# Fitting a nanobody to a DUF1364 protein

The surface this nanobody covered on its target, a DUF1364 domain-containing protein, was part loop and part helix. The loops offered exposed backbone and nonpolar side chains, while the neighboring helical stretch mixed aromatic rings with charged residues.

Target sequence: MKIVSKKLRDSARDEECTLQIVGVCNFNWQTTILAHLPDESNGMSTKSDDISACYACHACHDAIDRRNNDALMTGEEREWYMRRAMVRTWRRLIEKGIVNIKGIK

Starting nanobody: EVQLVESGGGLVQPGGSLRLSCTASGMIDSIIGMGWYRQAPGNQRELAATIYSSGYEKYADSVKGRFTISRDKNTVYLQMNSLKPEDTAVYYCHLDLRPSESEGPLYWGQGTQVTVSS

Predicted structure:
């Protein structure tokens, strides 16, 4: 089952980019979208799961989608950016009340 | 914990030069990239220059040929030549580190003012 939610996608409006890749991020929160995290095997699926995503500005989203970014970051660094971004996005979703996790506090 | 200490800003006439420096203290062995962003009043923060752990240098188009970024261990330098009034901004040192077991904050300096005015 893939999770698709307009509320999740719309939640990205004006939010901070959670990738903020050094030397890439444009710091323009008006461009922020819910960006699906790429599959390492063959790039992006059009049926991506909305929970496998992060708030990203256009510049950072473009940078992590490209396979050929070795000058800017290693593959390990790219995975680190994506992991950090996903955790930050989930924290923000919980703060906004869009995601509710039983038993927190 | 990493601290960033910036220096070298000031007031300069058009055509003049300044050299900014930024020293990172703390755990520095895992720096991915280090560089400078700038922000003028009423504008968005924008990249000026970044140097990566690989030695690769990235510049904004507006500063190419005039600015030179360099790094000596945990200190990054921005040599700014042929300064123009549009270079007037607060310059923020920025760096990223490879992750540790816990999520750390992104690291920014407090900013140093550069003013280019006749």
């Amino acid at each position: 089952m893939k999770i698709v939610s307009k509320k999740l996608r719309d939640s990205a409006r004006d939010e901070e980019c959670t990738l903020q890749i050094v030397g890439v991020c444009n710091f323009n929160w008006q461009t922020t979208i819910l960006a699906h995290l790429p599959d390492e095997s063959n790039g992006m699926s059009t049926k991506s799961d909305d929970i496998s995503a992060c708030y990203a500005c256009h510049a950072c989203h473009d940078a992590i989608d490209r396979r050929n970014n070795d000058a800017l970051m290693t593959g390990e660094e790219r995975e680190w950016y994506m992991r950090r971004a996903m955790v930050r996005t989930w924290r923000r979703l919980i703060e906004k009340g869009i995601v509710n996790i039983k038993g927190i506090k | 914990e990493v601290q960033l200490v910036e220096s070298g800003g000031g007031l300069v006439q058009p055509g003049g030069s300044l050299r900014l420096s930024c020293t990172a203290s703390g755990m520095i062995d895992s720096i991915i990239g280090m560089g400078w962003y700038r922000q003028a009043p009423g504008n968005q923060r924008e990249l000026a220059a970044t140097i990566y752990s690989s030695g690769y240098e990235k510049y904004a188009d507006s500063v190419k040929g005039r600015f030179t970024i360099s790094r000596d261990k945990n200190t990054v330098y921005l040599q700014m030549n042929s300064l123009k009034p549009e270079d007037t901004a607060v310059y923020y040192c920025h760096l990223d580190l490879r992750p540790s077991e816990s999520e750390g904050p992104l690291y920014w300096g407090q900013g140093t003012q550069v003013t280019v005015s006749s």

Nothing was assayed: all structures and effects on binding were computed. Numbering runs sequentially along each chain, without an antibody scheme.

At the start, the binder's framework residues Y37, Q44, L47 and W108 lay along the target loop from G23 to N28. CDR2 covered target V22, G23, A71 and L72, while CDR1 and CDR3 reached the helix. Each variant was compared with the baseline, the best design up to that point.

## CDR1 and CDR2, between helix and loops

What I32->L did to predicted binding was reduce it. The CDR1 isoleucine had rested against target E77 and Y81, and the leucine variant could not be placed reliably. The two side chains are equal in size, so where they branch may have mattered.

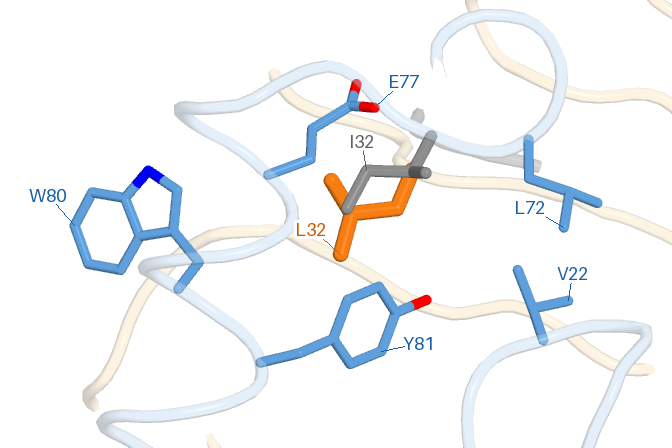
I32->L near target E77, W80 and Y81, with the old side chain gray, the new one orange and target residues blue. In every panel, a dashed line is a polar contact in that particular model; the text counts only contacts that most of the models share.

The Y52->E variant was predicted to be a far weaker binder than the baseline. This CDR2 tyrosine had lain against target V22 and L72 and hydrogen-bonded to the V22 backbone. No dependable structure emerged, but a charged glutamate would plausibly be costly to bury among those nonpolar neighbors.

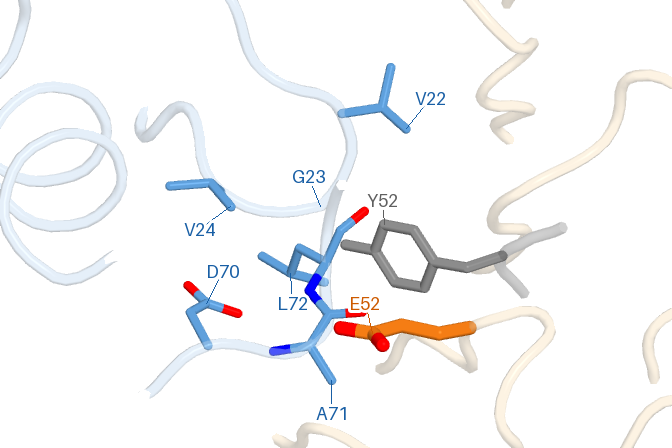
Y52->E beside target V22, D70 and L72.

Next came Y52->L/L106->I, which hurt modelled binding. It replaced both that tyrosine and the CDR3 leucine that had touched target Q20. The new contacts were uncertain, and this variant alone could not divide the blame.

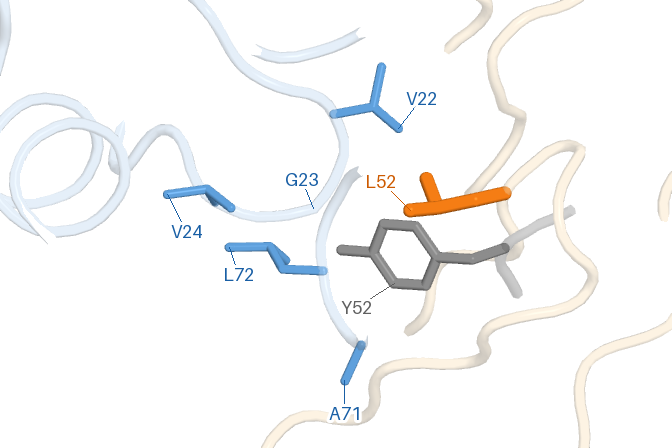
The Y52->L part of the pair, near target V22, G23 and L72.

Set against the baseline, Y52->T was far inferior in predicted binding, and its position on the target was unresolved. Threonine kept a hydroxyl, but was probably too short to reach the target's V22 backbone or cover L72 as the ring had.

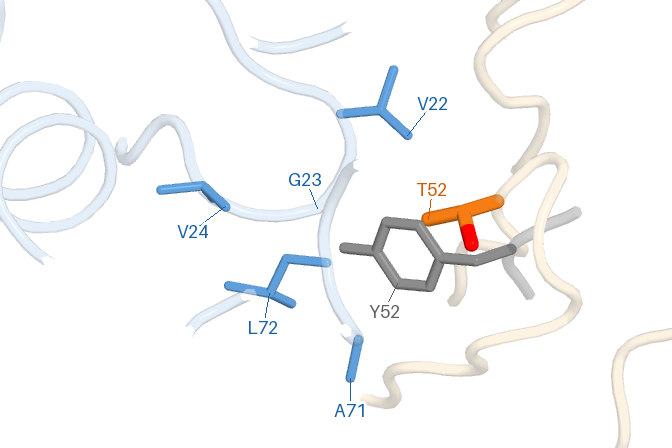
Y52->T with target V22, A71 and L72.

With Y52->L alone, binding was expected to decrease, so this change was harmful even without L106->I. Again there was no trustworthy pose. The loss was milder than with glutamate or threonine, perhaps because leucine could still offer target V22 and L72 some nonpolar bulk, though no side-chain hydrogen bond.

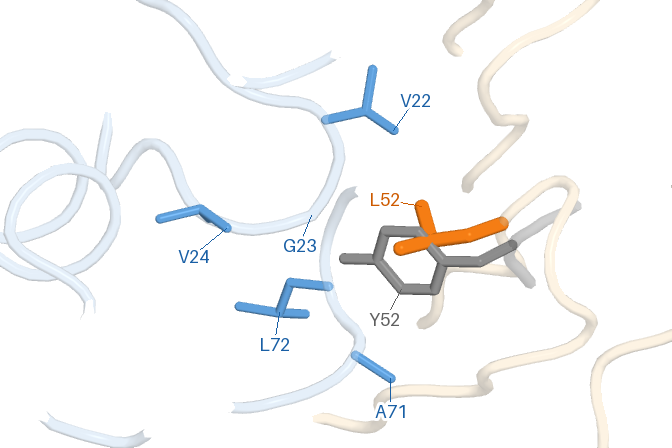
Y52->L on its own, near target V22 and L72.

The computed effect of T50->L was to weaken binding. The CDR2 threonine had sat against target G23, and the leucine's contacts could not be established. Glycine lets a partner come right up to the backbone, which may have left little room for a longer side chain.

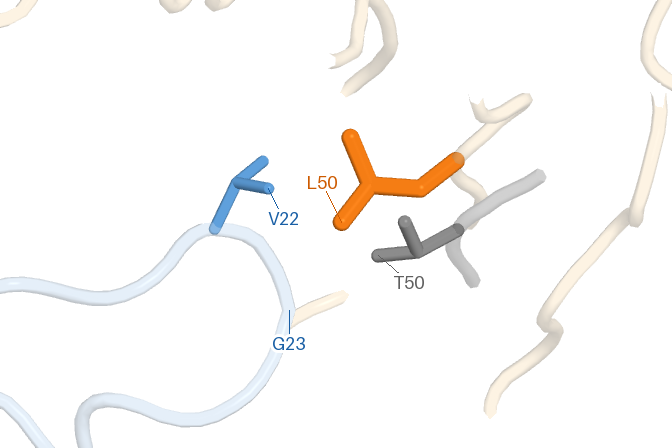
T50->L next to target V22 and G23.

## Around target V22 and its neighbors

The M34->H variant was about level with the baseline in predicted binding and was not kept. Methionine and histidine both only grazed target V22, suggesting that this CDR1 position contributed little directly.

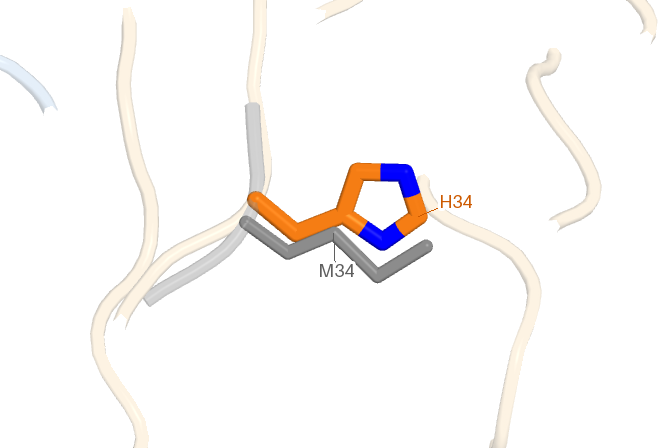
M34->H, with no target residue near enough to be drawn.

Then came S53->R, which left modelled binding essentially unchanged. The CDR2 serine had scarcely reached target E77, whereas arginine formed a salt bridge with it. Such a pair may gain little more than it loses by shedding water, and the baseline kept its serine.

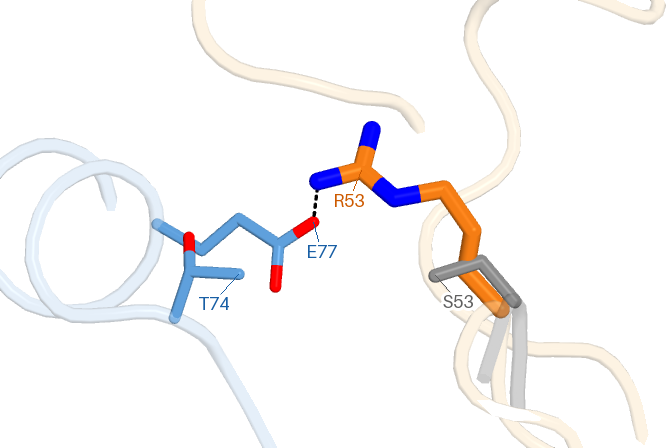
S53->R near target T74 and E77.

Compared with the baseline, L106->R was far worse in predicted binding. The leucine had leaned on target Q20, and the variant had no reliable placement. One possible cause was repulsion between the new positive charge and the target's nearby R84 and R88.

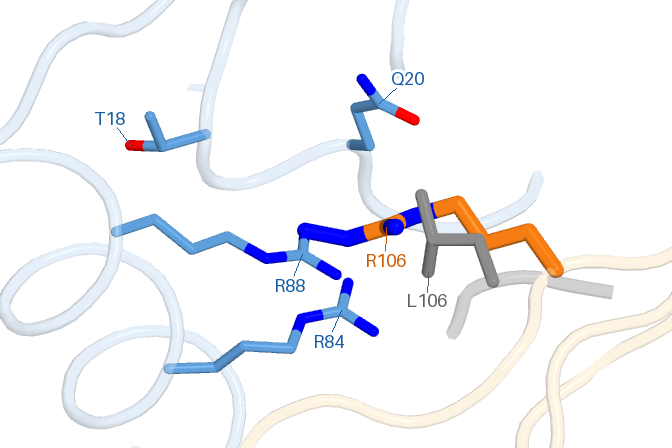
L106->R among target Q20, R84 and R88.

Once I32->Q was introduced, binding was expected to fall. A flexible, polar side chain replaced the isoleucine beside target E77 and Y81, and the pose became uncertain. Since leucine had also lost ground, the position seemed to favor isoleucine's particular shape.

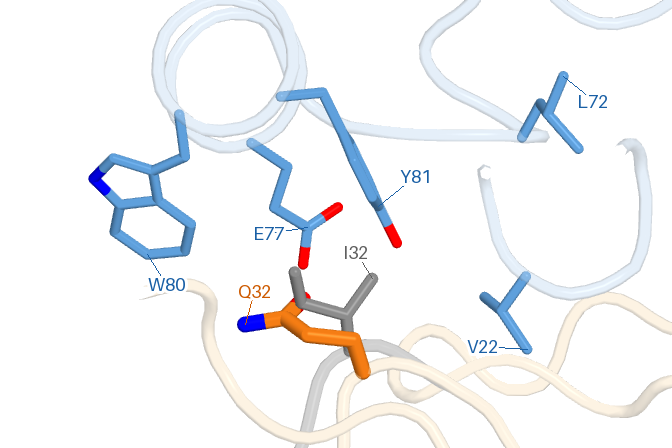
I32->Q near target E77, W80 and Y81.

What G33->R did to predicted binding was cut it sharply. This CDR1 glycine had only brushed target V22, and the variant gave no convincing complex. The absence of a side chain may have been what made room for the target loop.

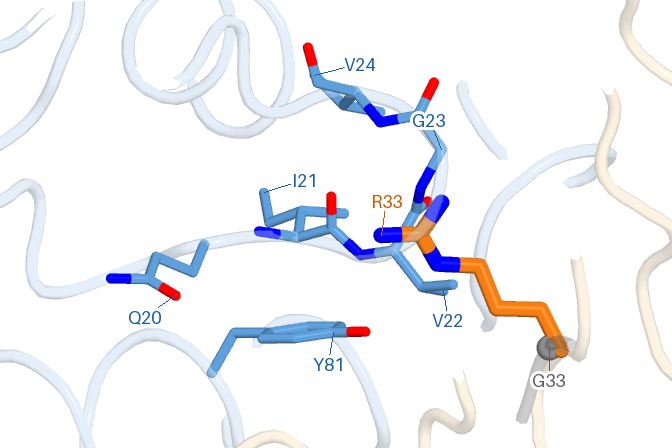
G33->R laid onto the earlier design's pose, with target Q20, V22 and Y81.

The G33->L variant was also modelled as a far weaker binder, with no settled pose. Charged and nonpolar replacements had now fared alike, which pointed to crowding, or to a backbone shape that needed glycine.

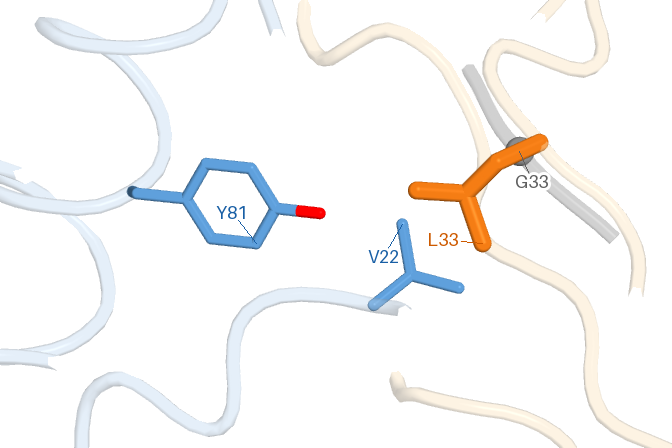
G33->L laid onto the earlier design's pose, with target V22 and Y81.

## Along the target helix

Next was P99->S, which helped predicted binding and became the baseline. The CDR3 proline had pressed against target W80, while serine hardly met it. Elsewhere, however, binder S54 gained a hydrogen bond to the target's A71 backbone, and binder E103 reached target V87 and R91. Removing proline's rigid ring may have let CDR3 settle better along the helix.

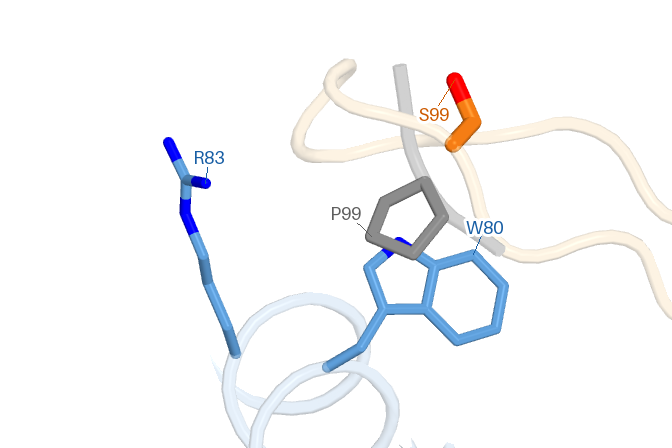
P99->S near target W80 and R83.

Set against this new baseline, I32->L was again inferior in computed binding. Leucine kept the isoleucine's contacts with target E77, W80 and Y81 but lost the one with V22. Binder S53 gained a hydrogen bond to target E77, while binder E103 left target V87. The result fitted the earlier suggestion that branching mattered here.

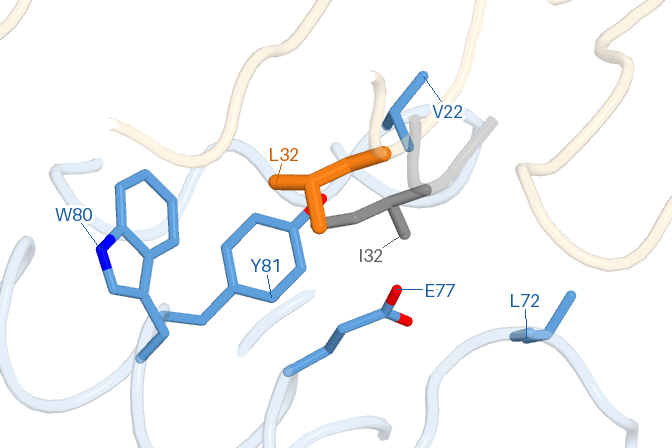
I32->L among target V22, E77, W80 and Y81.

With D96->L/S102->T, binding was expected to increase, and both CDR3 changes were carried forward. The aspartate had hydrogen-bonded to target Y81 and the V22 backbone and formed a salt bridge with R84. Leucine gave up those bonds but stayed against V22 and Y81 and added W80, a nonpolar cluster that plausibly suited it better than a charge.

Position 102 remained in only faint contact with the helix. Binder G104 gained a backbone hydrogen bond to target R84, and binder K58 and L106 met target L72 and F27, respectively, although binder I32 lost target V22 and Y81. Neither change was tested alone, so the credit belonged to the pair.

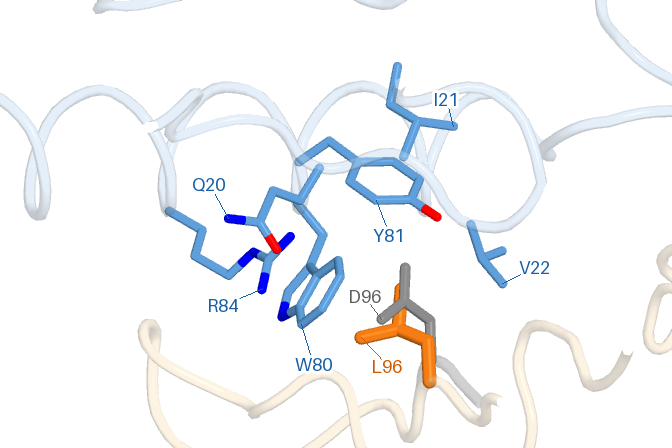
The D96->L part of the pair, with target V22, W80, Y81 and R84.

## CDR2 at the loop, CDR3 at the helix

The predicted effect of K58->L was to improve binding, and it joined the baseline. The CDR2 lysine had hydrogen-bonded to the target's G23 backbone and touched L72. Leucine instead rested on G23, perhaps covering it without the cost of confining a charged, flexible chain.

Contacts changed farther away too. The backbone of binder S100 bonded to target W80, which binder I32 no longer touched. Binder E101 formed a salt bridge with target R83, though it also approached the like-charged E76.

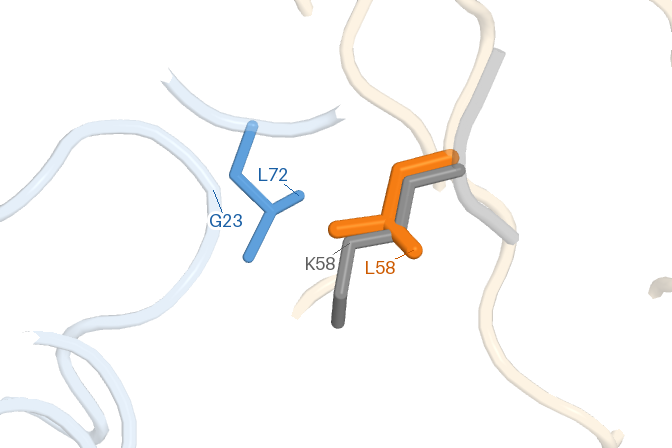
K58->L beside target G23 and L72.

The T50->Y variant was predicted to be a far weaker binder than the baseline. Tyrosine met target V22 instead of G23, and the nanobody shifted. Despite some new contacts, binder Y37 lost its hydrogen bond to the target's C25 backbone, and binder Q44 and I32 parted from target N28 and E77. The ring was probably too large for the original fit.

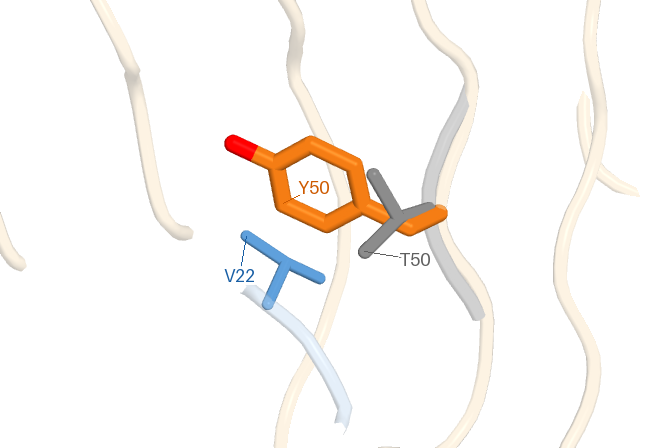
T50->Y near target V22, with the old binder laid onto the new pose.

Then came T50->N/E101->W, which badly hurt modelled binding. Asparagine still touched target G23, but binder L58 no longer did. In CDR3, tryptophan spread over target W80, R83 and R84, giving up the salt bridge to R83, and its backbone hydrogen bond moved to R84. The lost charge pair or a poorer fit at the loop could have been responsible, but the changes were not separated.

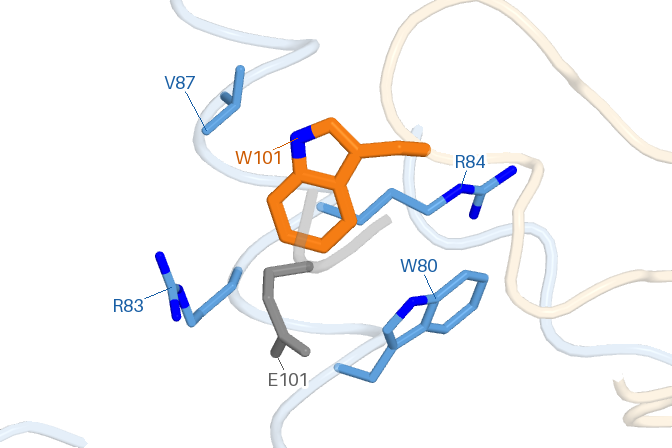
The E101->W part of the pair, near target W80, R83 and R84, with the old binder laid onto the new pose.

Compared with the baseline, T102->I was inferior in predicted binding. Threonine had rested on target V87, and isoleucine added contact with R83 and R84, including a hydrogen bond from its backbone to R84. However, binder S100 lost its bond to target W80, and binder L58 left target G23. A larger local footprint may have come at the expense of the wider fit.

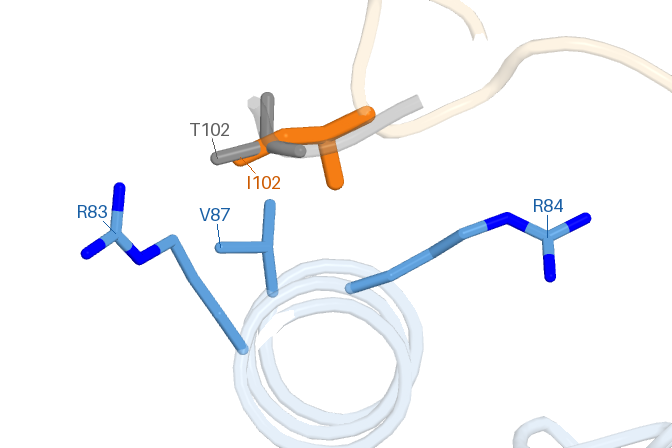
T102->I beside target R83, R84 and V87.

## The whole interface

The best design carried D96->L/P99->S/S102->T in CDR3 and K58->L in CDR2. It was predicted to bind far better than the starting nanobody, with a confidently modelled interface.

Final sequence: EVQLVESGGGLVQPGGSLRLSCTASGMIDSIIGMGWYRQAPGNQRELAATIYSSGYELYADSVKGRFTISRDKNTVYLQMNSLKPEDTAVYYCHLLLRSSETEGPLYWGQGTQVTVSS

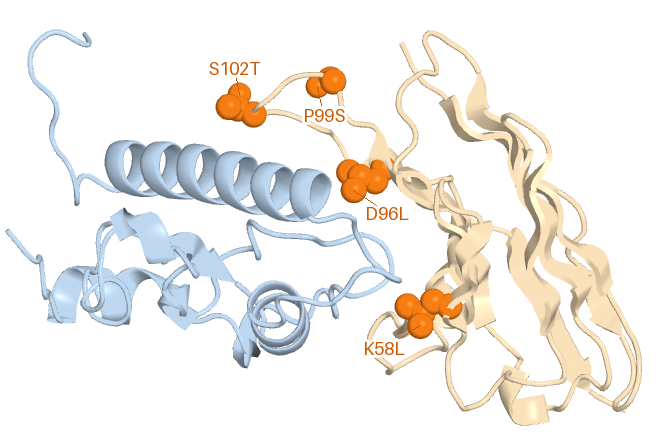
The final complex, with the target pale blue, the binder pale orange and side chains that differ from the start as orange spheres.

At the target's loops, the predictions favored a close, largely nonpolar fit. That meant binder Y52 to span target V22 and L72 and bond to the backbone, with a small threonine at 50 and a leucine at 58 over target G23. Binder Y37, Q44, L47, Y56 and W108 also held these loops, though no variant tested them.

Toward the helix, they favored isoleucine at binder position 32, serine over proline at 99, and leucine at 96 against target V22, W80 and Y81, in combination with threonine at 102. The best design also paired binder E101 with target R83 and offered CDR3 backbone to the helix's tryptophan and arginines.

The changes to avoid in the binder were bulk at 33 or 50, loss of the tyrosine at 52, isoleucine at 102, and arginine in place of L106, which ended up against target F27. An added salt bridge or a broader patch of contact was not enough by itself, so each change is best judged by what happens across the whole predicted interface.